Client: My target is a HutD-family protein from Bdellovibrio. Its site is a patch of strands and neighbouring loops, and my binder is a 65-residue minibinder.

Target: MKKKDEVMKMLRKADYEIMPWKNGIGVTSQIDIYPDSAQFPDGDFLWRLSSATVSASAPFSKFDNCDRLLAVWKGKGMKLNDHDLPPLTPYKFSGDSAMEGVLKDGEVMDLGIIYRRGKVSVDMTSEEFTKEVVAMTLAPGFHYFFCVSGSMAVGQNLLEEGDTVRVDGAQAVKLSGKLGTKYFHIAAMPR

Starting binder: MTEEEKEEVRERLYRRLKEALKIAGARPPKSQEEALKFLKKYVLLGYIPDHGSDDVPPEIAAVLD

Backbone model:
Amino acid sequence: MKKKDEVMKMLRKADYEIMPWKNGIGVTSQIDIYPDSAQFPDGDFLWRLSSATVSASAPFSKFDNCDRLLAVWKGKGMKLNDHDLPPLTPYKFSGDSAMEGVLKDGEVMDLGIIYRRGKVSVDMTSEEFTKEVVAMTLAPGFHYFFCVSGSMAVGQNLLEEGDTVRVDGAQAVKLSGKLGTKYFHIAAMPR
Amino acid sequence: MTEEEKEEVRERLYRRLKEALKIAGARPPKSQEEALKFLKKYVLLGYIPDHGSDDVPPEIAAVLD
């Protein structure tokens, strides 16, 4: 029987691995990589979850044979080629495609997951507390809860803005937070 | 590039990385040298960011050596 701490992994903002961009104008905070021993991008990773501050319009990097899910969680949004991407709206696109990100008005912070096409199923949803306690039963796979604003709890784990917890399914979990608190739920399942 | 131009690039990189790290909730570099060392580490590792340029801009490359 796994202990509760062994199926929940706190991924606090202060502990993210920070990687600078080659142009020196931004950083990417790596939240998690799976498997734990994998390296990004030249290793055997299945998925990599990250957040970046985007302060200028620029192309997205390409990652062969990967799909990406991306959402803006701070700022006023961006345009991805011809697609309007408002805040808190996950958008899936191919890592093989040329993608230009154009800021609408000022810098944004994004949350994204890059995953191997055909080897991983990934779903990303934007959520909001409409009651202070939410009980759910998680399907098999890996579940990330990312706190967008304020604070929330996943089980006994308190998350502040920008914190993540990974919950290994399948299991029941309770989420708690003030009404209107927003978060992302990302489910990743190896095939 | 002149040495004056290189120093302008170094100071710009330091300022921008300091701000980006503060926004990310991380400890900012304490000096220009620390900021450049941080950037150089990841350029040598071949890290490709999930957003931004895949190439090192020439002016940046000039100050990493």

Consultant: In the model, the binder's first two helices lie against the target, mainly along E17 to V27, while its long loop reaches target W21 and P59 to F63. Every gain, loss or tie I describe is a computed estimate, as is every structure; none is measured. Each trial is compared with the reference, the best design so far.

Client: How does the E33→R/D50→E variant bind compared with the starting design?

Consultant: It is predicted to bind about as well, so the reference stays. Binder position 33 has no steady contact either way. At 50, glutamate keeps aspartate's salt bridge to target R48 and hydrogen bond to S50, adding bonds to T28 and the S61 backbone. Either acid appears to fit.

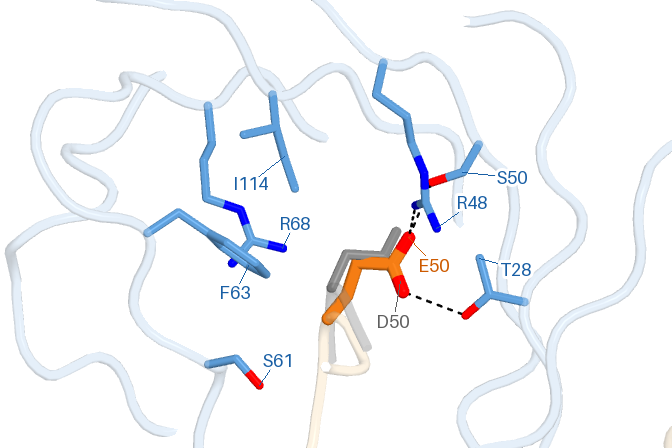
D50→E, with the old side chain gray, the new one orange, and target residues including T28, R48 and S50 blue. In every panel, a dashed line is a polar contact in that particular model; the discussion ignores those that don't recur across predictions.

Client: Should I expect I23→L/D50→W to leave binding intact, or change it?

Consultant: Expect a change for the worse. Binder I23 rested on target T53 and D50 bonded to target R48 and S50, but the variant cannot be placed reliably. Tryptophan may be too bulky for that polar spot, though this trial doesn't separate the substitutions.

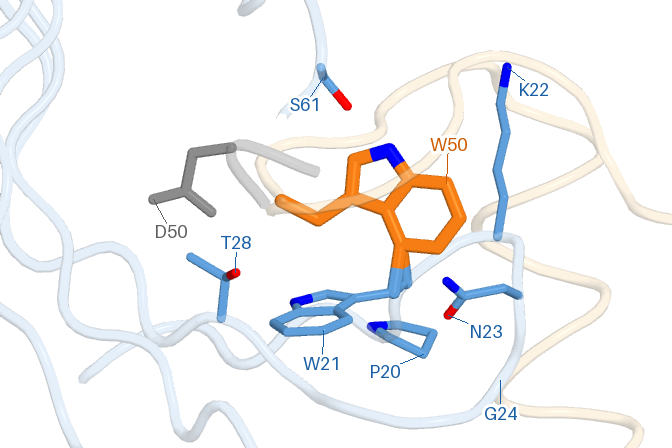
D50→W, with target W21, T28 and S61.

Client: Does the R16→E/P57→R variant still hold on as well?

Consultant: No, its predicted hold is far weaker. Binder R16 and P57 lay against target I25 and N23, respectively. No dependable pose emerges, so I can't say which substitution does the damage.

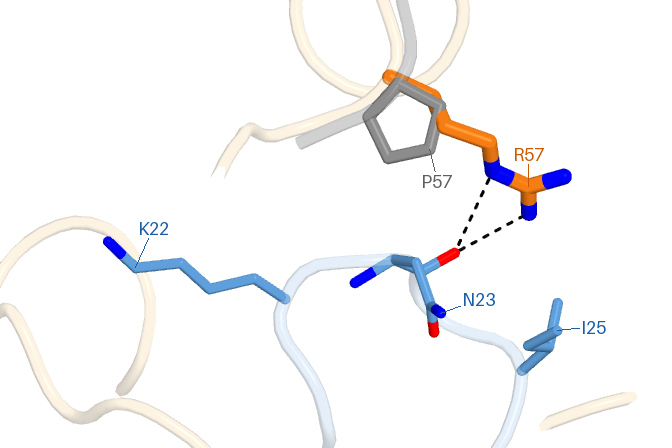
P57→R, with target K22, N23 and I25.

Client: Should I consider I48→Y a downgrade?

Consultant: No, the prediction is a lateral move, and it isn't kept. Tyrosine retains target P41 and trades F63 for K22. Binder Y47 leaves target F40, and binder D50 loses its salt bridge and sits near the target's like-charged D110, with little apparent net cost.

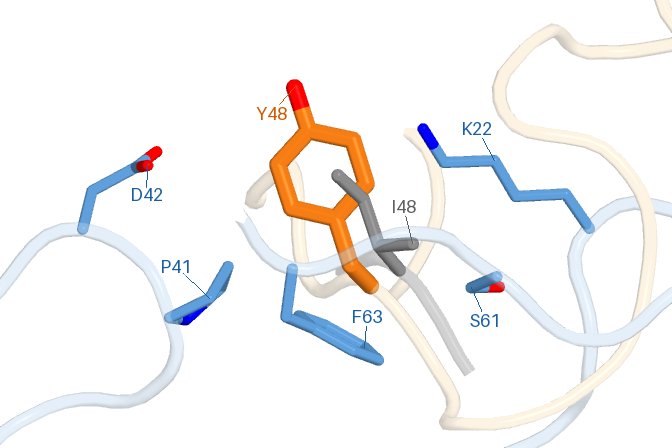
I48→Y, with target K22, P41 and F63.

Client: Does I23→L/D54→N help or hurt?

Consultant: It helps predicted binding, and this becomes the reference. Leucine keeps target T53 and also reaches E107. Asparagine preserves the backbone bond to target K22 and adds a hydrogen bond to the K62 backbone; unlike aspartate, its side chain can donate one. Binder H51 and G52 also gain backbone bonds to target S61. Either substitution could be responsible.

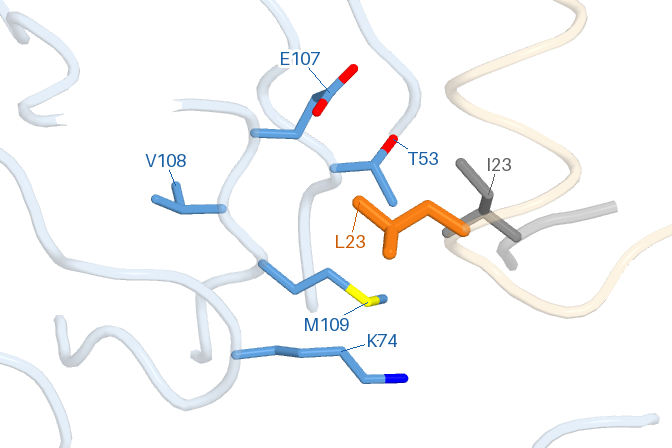
I23→L, with target T53, E107 and M109.

Client: Is weaker binding predicted for I48→Y on this new reference?

Consultant: No, comparable binding is predicted, so isoleucine stays. Both side chains lean on target P41 and F63, so the ring finds no new partner. Binder G52 and N54 lose bonds to the backbone of target S61 and K62.

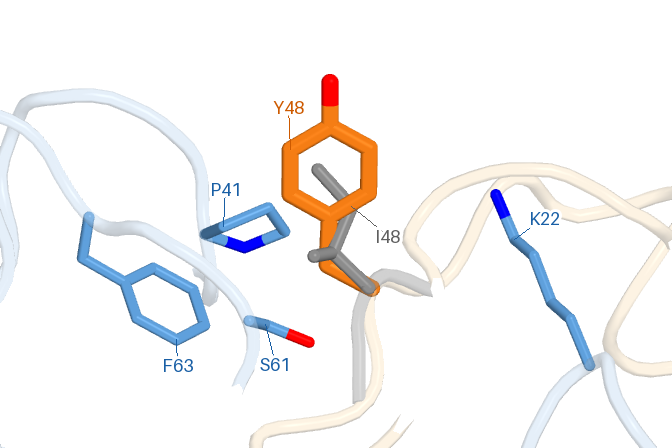
I48→Y, with target P41, S61 and F63.

Client: How does the F38→L variant compare?

Consultant: It is predicted to bind far more weakly. Phenylalanine, on helix 2, spans target I18, M19 and P20, whereas leucine reaches only P20. Binder L13, A20 and L39 also lose contacts, despite gains elsewhere with target I18. I infer that this hydrophobic stretch needs the ring's breadth.

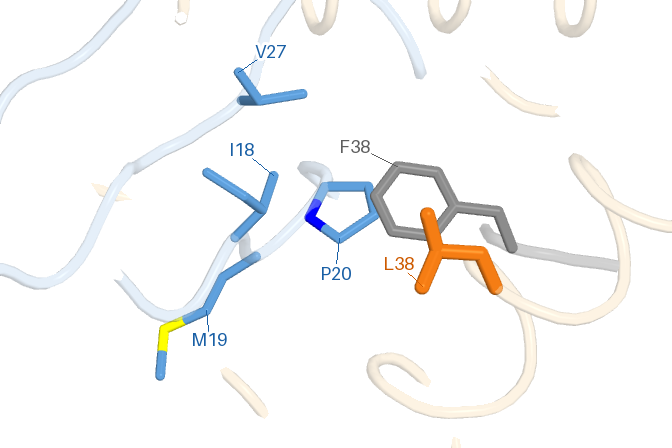
F38→L, with target I18, M19, P20 and V27.

Client: Would Y47→I/H51→V leave binding intact?

Consultant: Expect a large change for the worse, with no trustworthy pose. Binder Y47 touched target M19, while binder H51 nestled among target W21, V54 and F60 and bonded to S61 and D110. Two smaller, beta-branched residues may fill those spaces poorly or distort the loop.

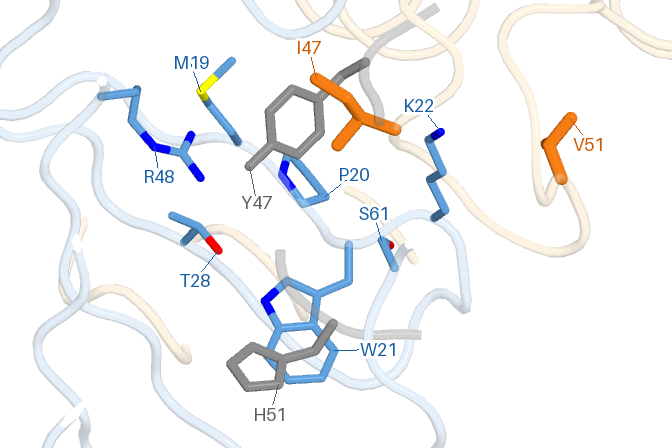
Y47→I/H51→V, with target M19, W21 and S61.

Client: Does the R16→I/G52→I variant hold on as well as before?

Consultant: No, much less well in the model. Binder position 16 still touches target I25. Isoleucine at 52 meets target N23 and keeps one bond to S61, but loses glycine's backbone pairing with P59 and S61. Both contacting helices lose interactions too. The loop may need glycine's flexibility, though that substitution isn't isolated.

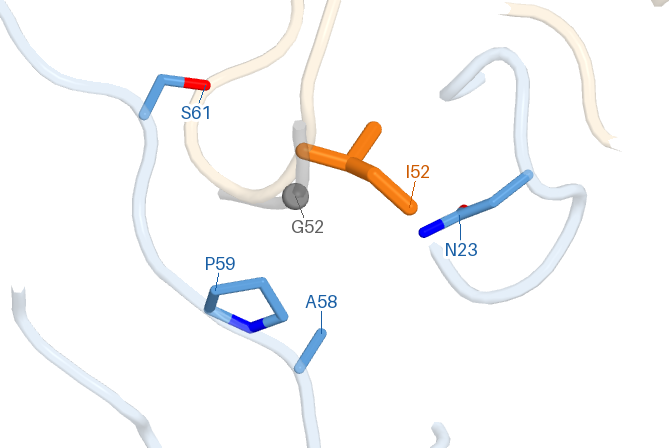
G52→I, with target N23, P59 and S61.

Client: Is I48→Q/H51→I a downgrade?

Consultant: No, it is computed to be roughly level, and isn't carried forward. Glutamine keeps target P41 and F63 and bonds to the K62 backbone, which binder N54 releases. Isoleucine loses histidine's bond to target D110 but retains W21, V54 and F60 and adds A58. So beta branching is tolerable at 51, where filling the pocket may matter most.

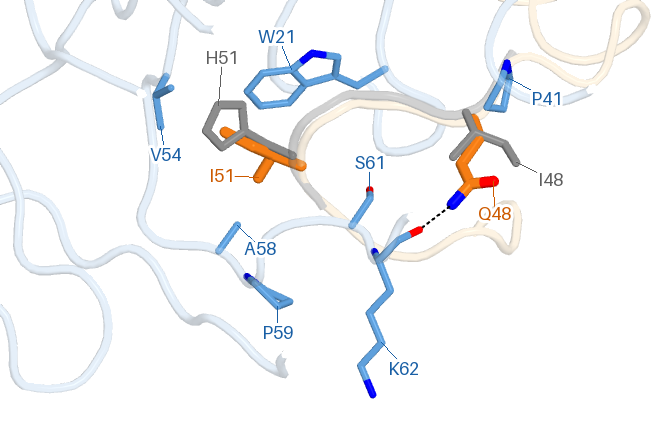
I48→Q/H51→I, with target W21, P41, V54 and K62.

Client: Does F38→M/H51→V help or hurt?

Consultant: It hurts predicted binding badly, leaving no reliable placement. The binder gives up the ring covering target I18 to P20 and the histidine beside target W21. Valine may be too small where isoleucine suffices, but position 38 is already sensitive, so either could be responsible.

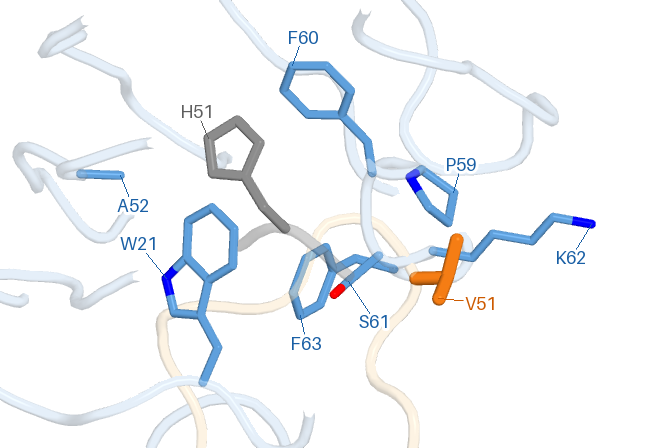
H51→V, laid onto the earlier design's pose, with target W21, F60 and S61.

Client: Is weaker binding expected from L13→S/G52→R?

Consultant: Yes, far weaker binding is predicted. Binder L13 covered target G24, and binder G52 paired with the backbone of target P59 and S61; the variant has no convincing pose. This again fits a need for glycine, although lost leucine packing could also explain it.

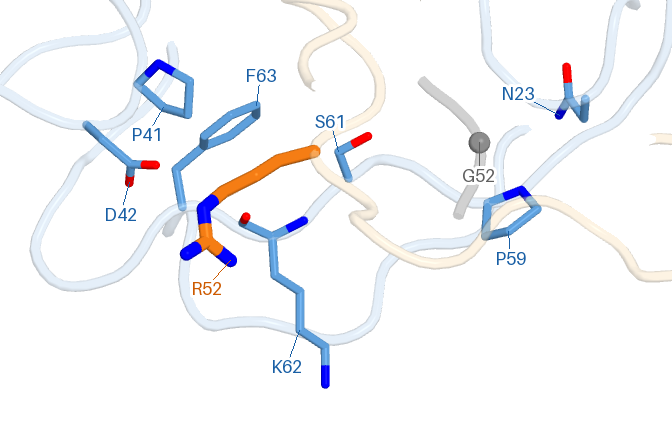
G52→R, laid onto the earlier design's pose, with target N23, P59 and S61.

Client: How does the V43→I variant bind?

Consultant: Much as the reference does, by prediction, so valine stays. This helix 2 position has no steady target contact, and the extra carbon only grazes target K22.

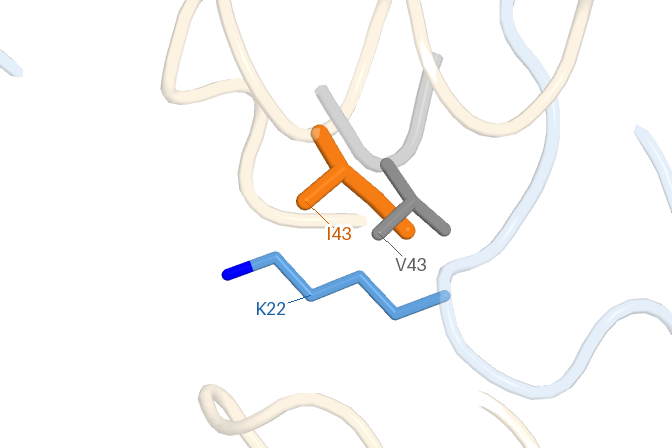
V43→I, with target K22.

Client: Should I expect D50→M to change binding?

Consultant: Yes, expect it to weaken. Methionine keeps the packing against target T28 and the backbone bonds to S61 and R68, but loses the hydrogen bond to target S50. Binder H51 and N54 each lose a bond too. With glutamate tolerated and tryptophan in a losing pair, this suggests a preference for an acidic hydrogen-bond acceptor.

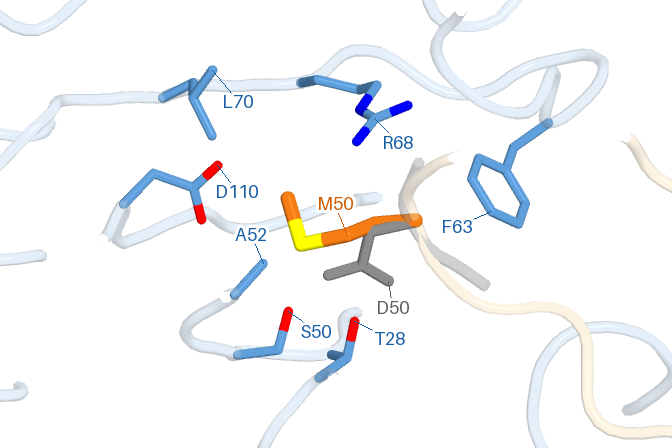
D50→M, with target T28, S50 and R68.

Client: Does the R16→N variant still hold on as well?

Consultant: Yes, it is predicted to hold on better, and becomes the reference. Asparagine, on helix 1, lies against target I25 as arginine did, and binder F38 gains contact with target V27. These small differences don't clearly explain the gain.

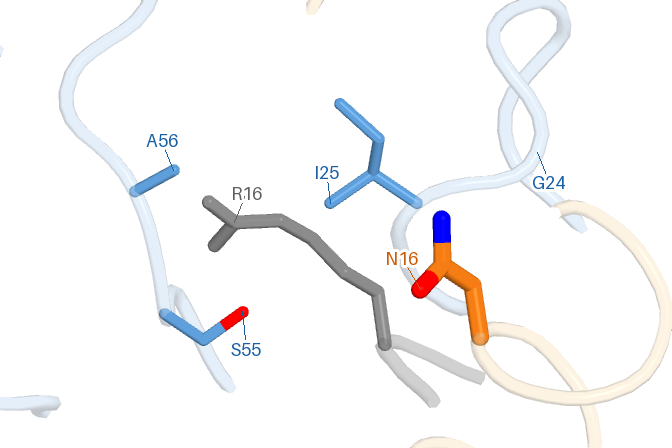
R16→N, with target G24 and I25.

Client: Should E19→R/S53→G count as a downgrade?

Consultant: No, it is a predicted upgrade, and both are kept. Binder E19 had no steady contact, whereas arginine forms a salt bridge with target E107. Binder S53 only brushed target K22 and S61; glycine bonds to S61 through its backbone, as binder G52 lets go of it. Binder Y42, P49 and N54 also gain contacts. Charge pairing and loop flexibility are both plausible causes.

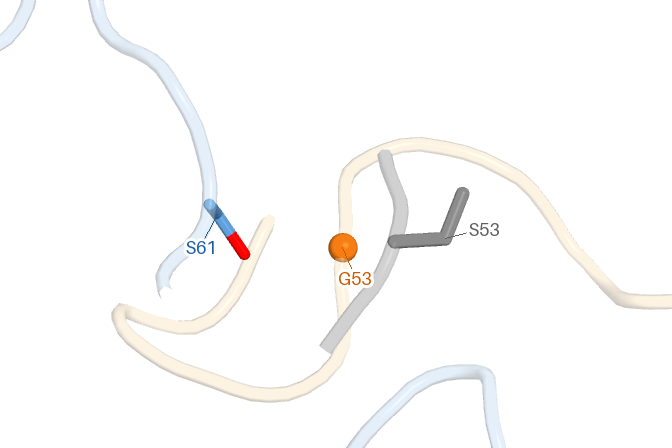
S53→G, with target S61.

Client: Which design comes out best overall?

Consultant: The one carrying R16→N/E19→R/I23→L/S53→G/D54→N. It is predicted to bind far better than the start, with a confidently modelled interface.

Final binder: MTEEEKEEVRERLYRNLKRALKLAGARPPKSQEEALKFLKKYVLLGYIPDHGGNDVPPEIAAVLD

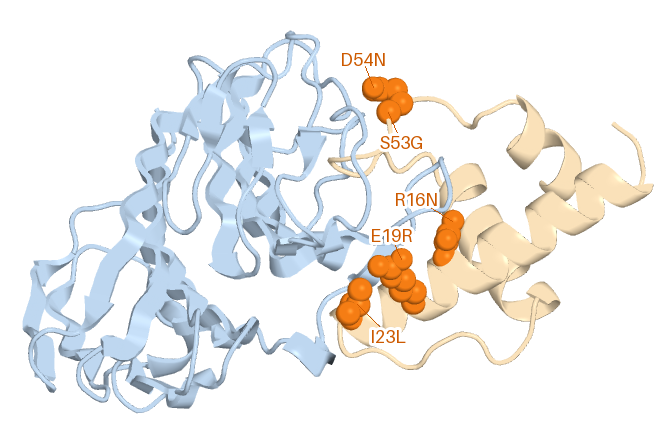
The final complex, with the target pale blue, the binder pale orange, and side chains that differ from the start as orange spheres.

Client: So what does this target want from a binder?

Consultant: The predictions favor a broad aromatic ring at binder 38, covering target I18 to P20 alongside binder Y42. In the binder's loop, they favor an acid at 50 bonding to target S50, histidine or isoleucine at 51 against target W21, V54 and F60, and probably glycine at 52 for backbone pairing.

On helix 1, they prefer asparagine to arginine at 16. Binder R19 and L23 near target E107 and T53, and binder G53 and N54 along target S61 and K62, are favored too, though only as members of pairs. Binder positions 33, 43 and 48 tolerate the substitutions tried.

They argue most directly against leucine at 38 and methionine at 50. Paired substitutions also cast doubt on tryptophan at 50, valine at 51 and bulky side chains at 52.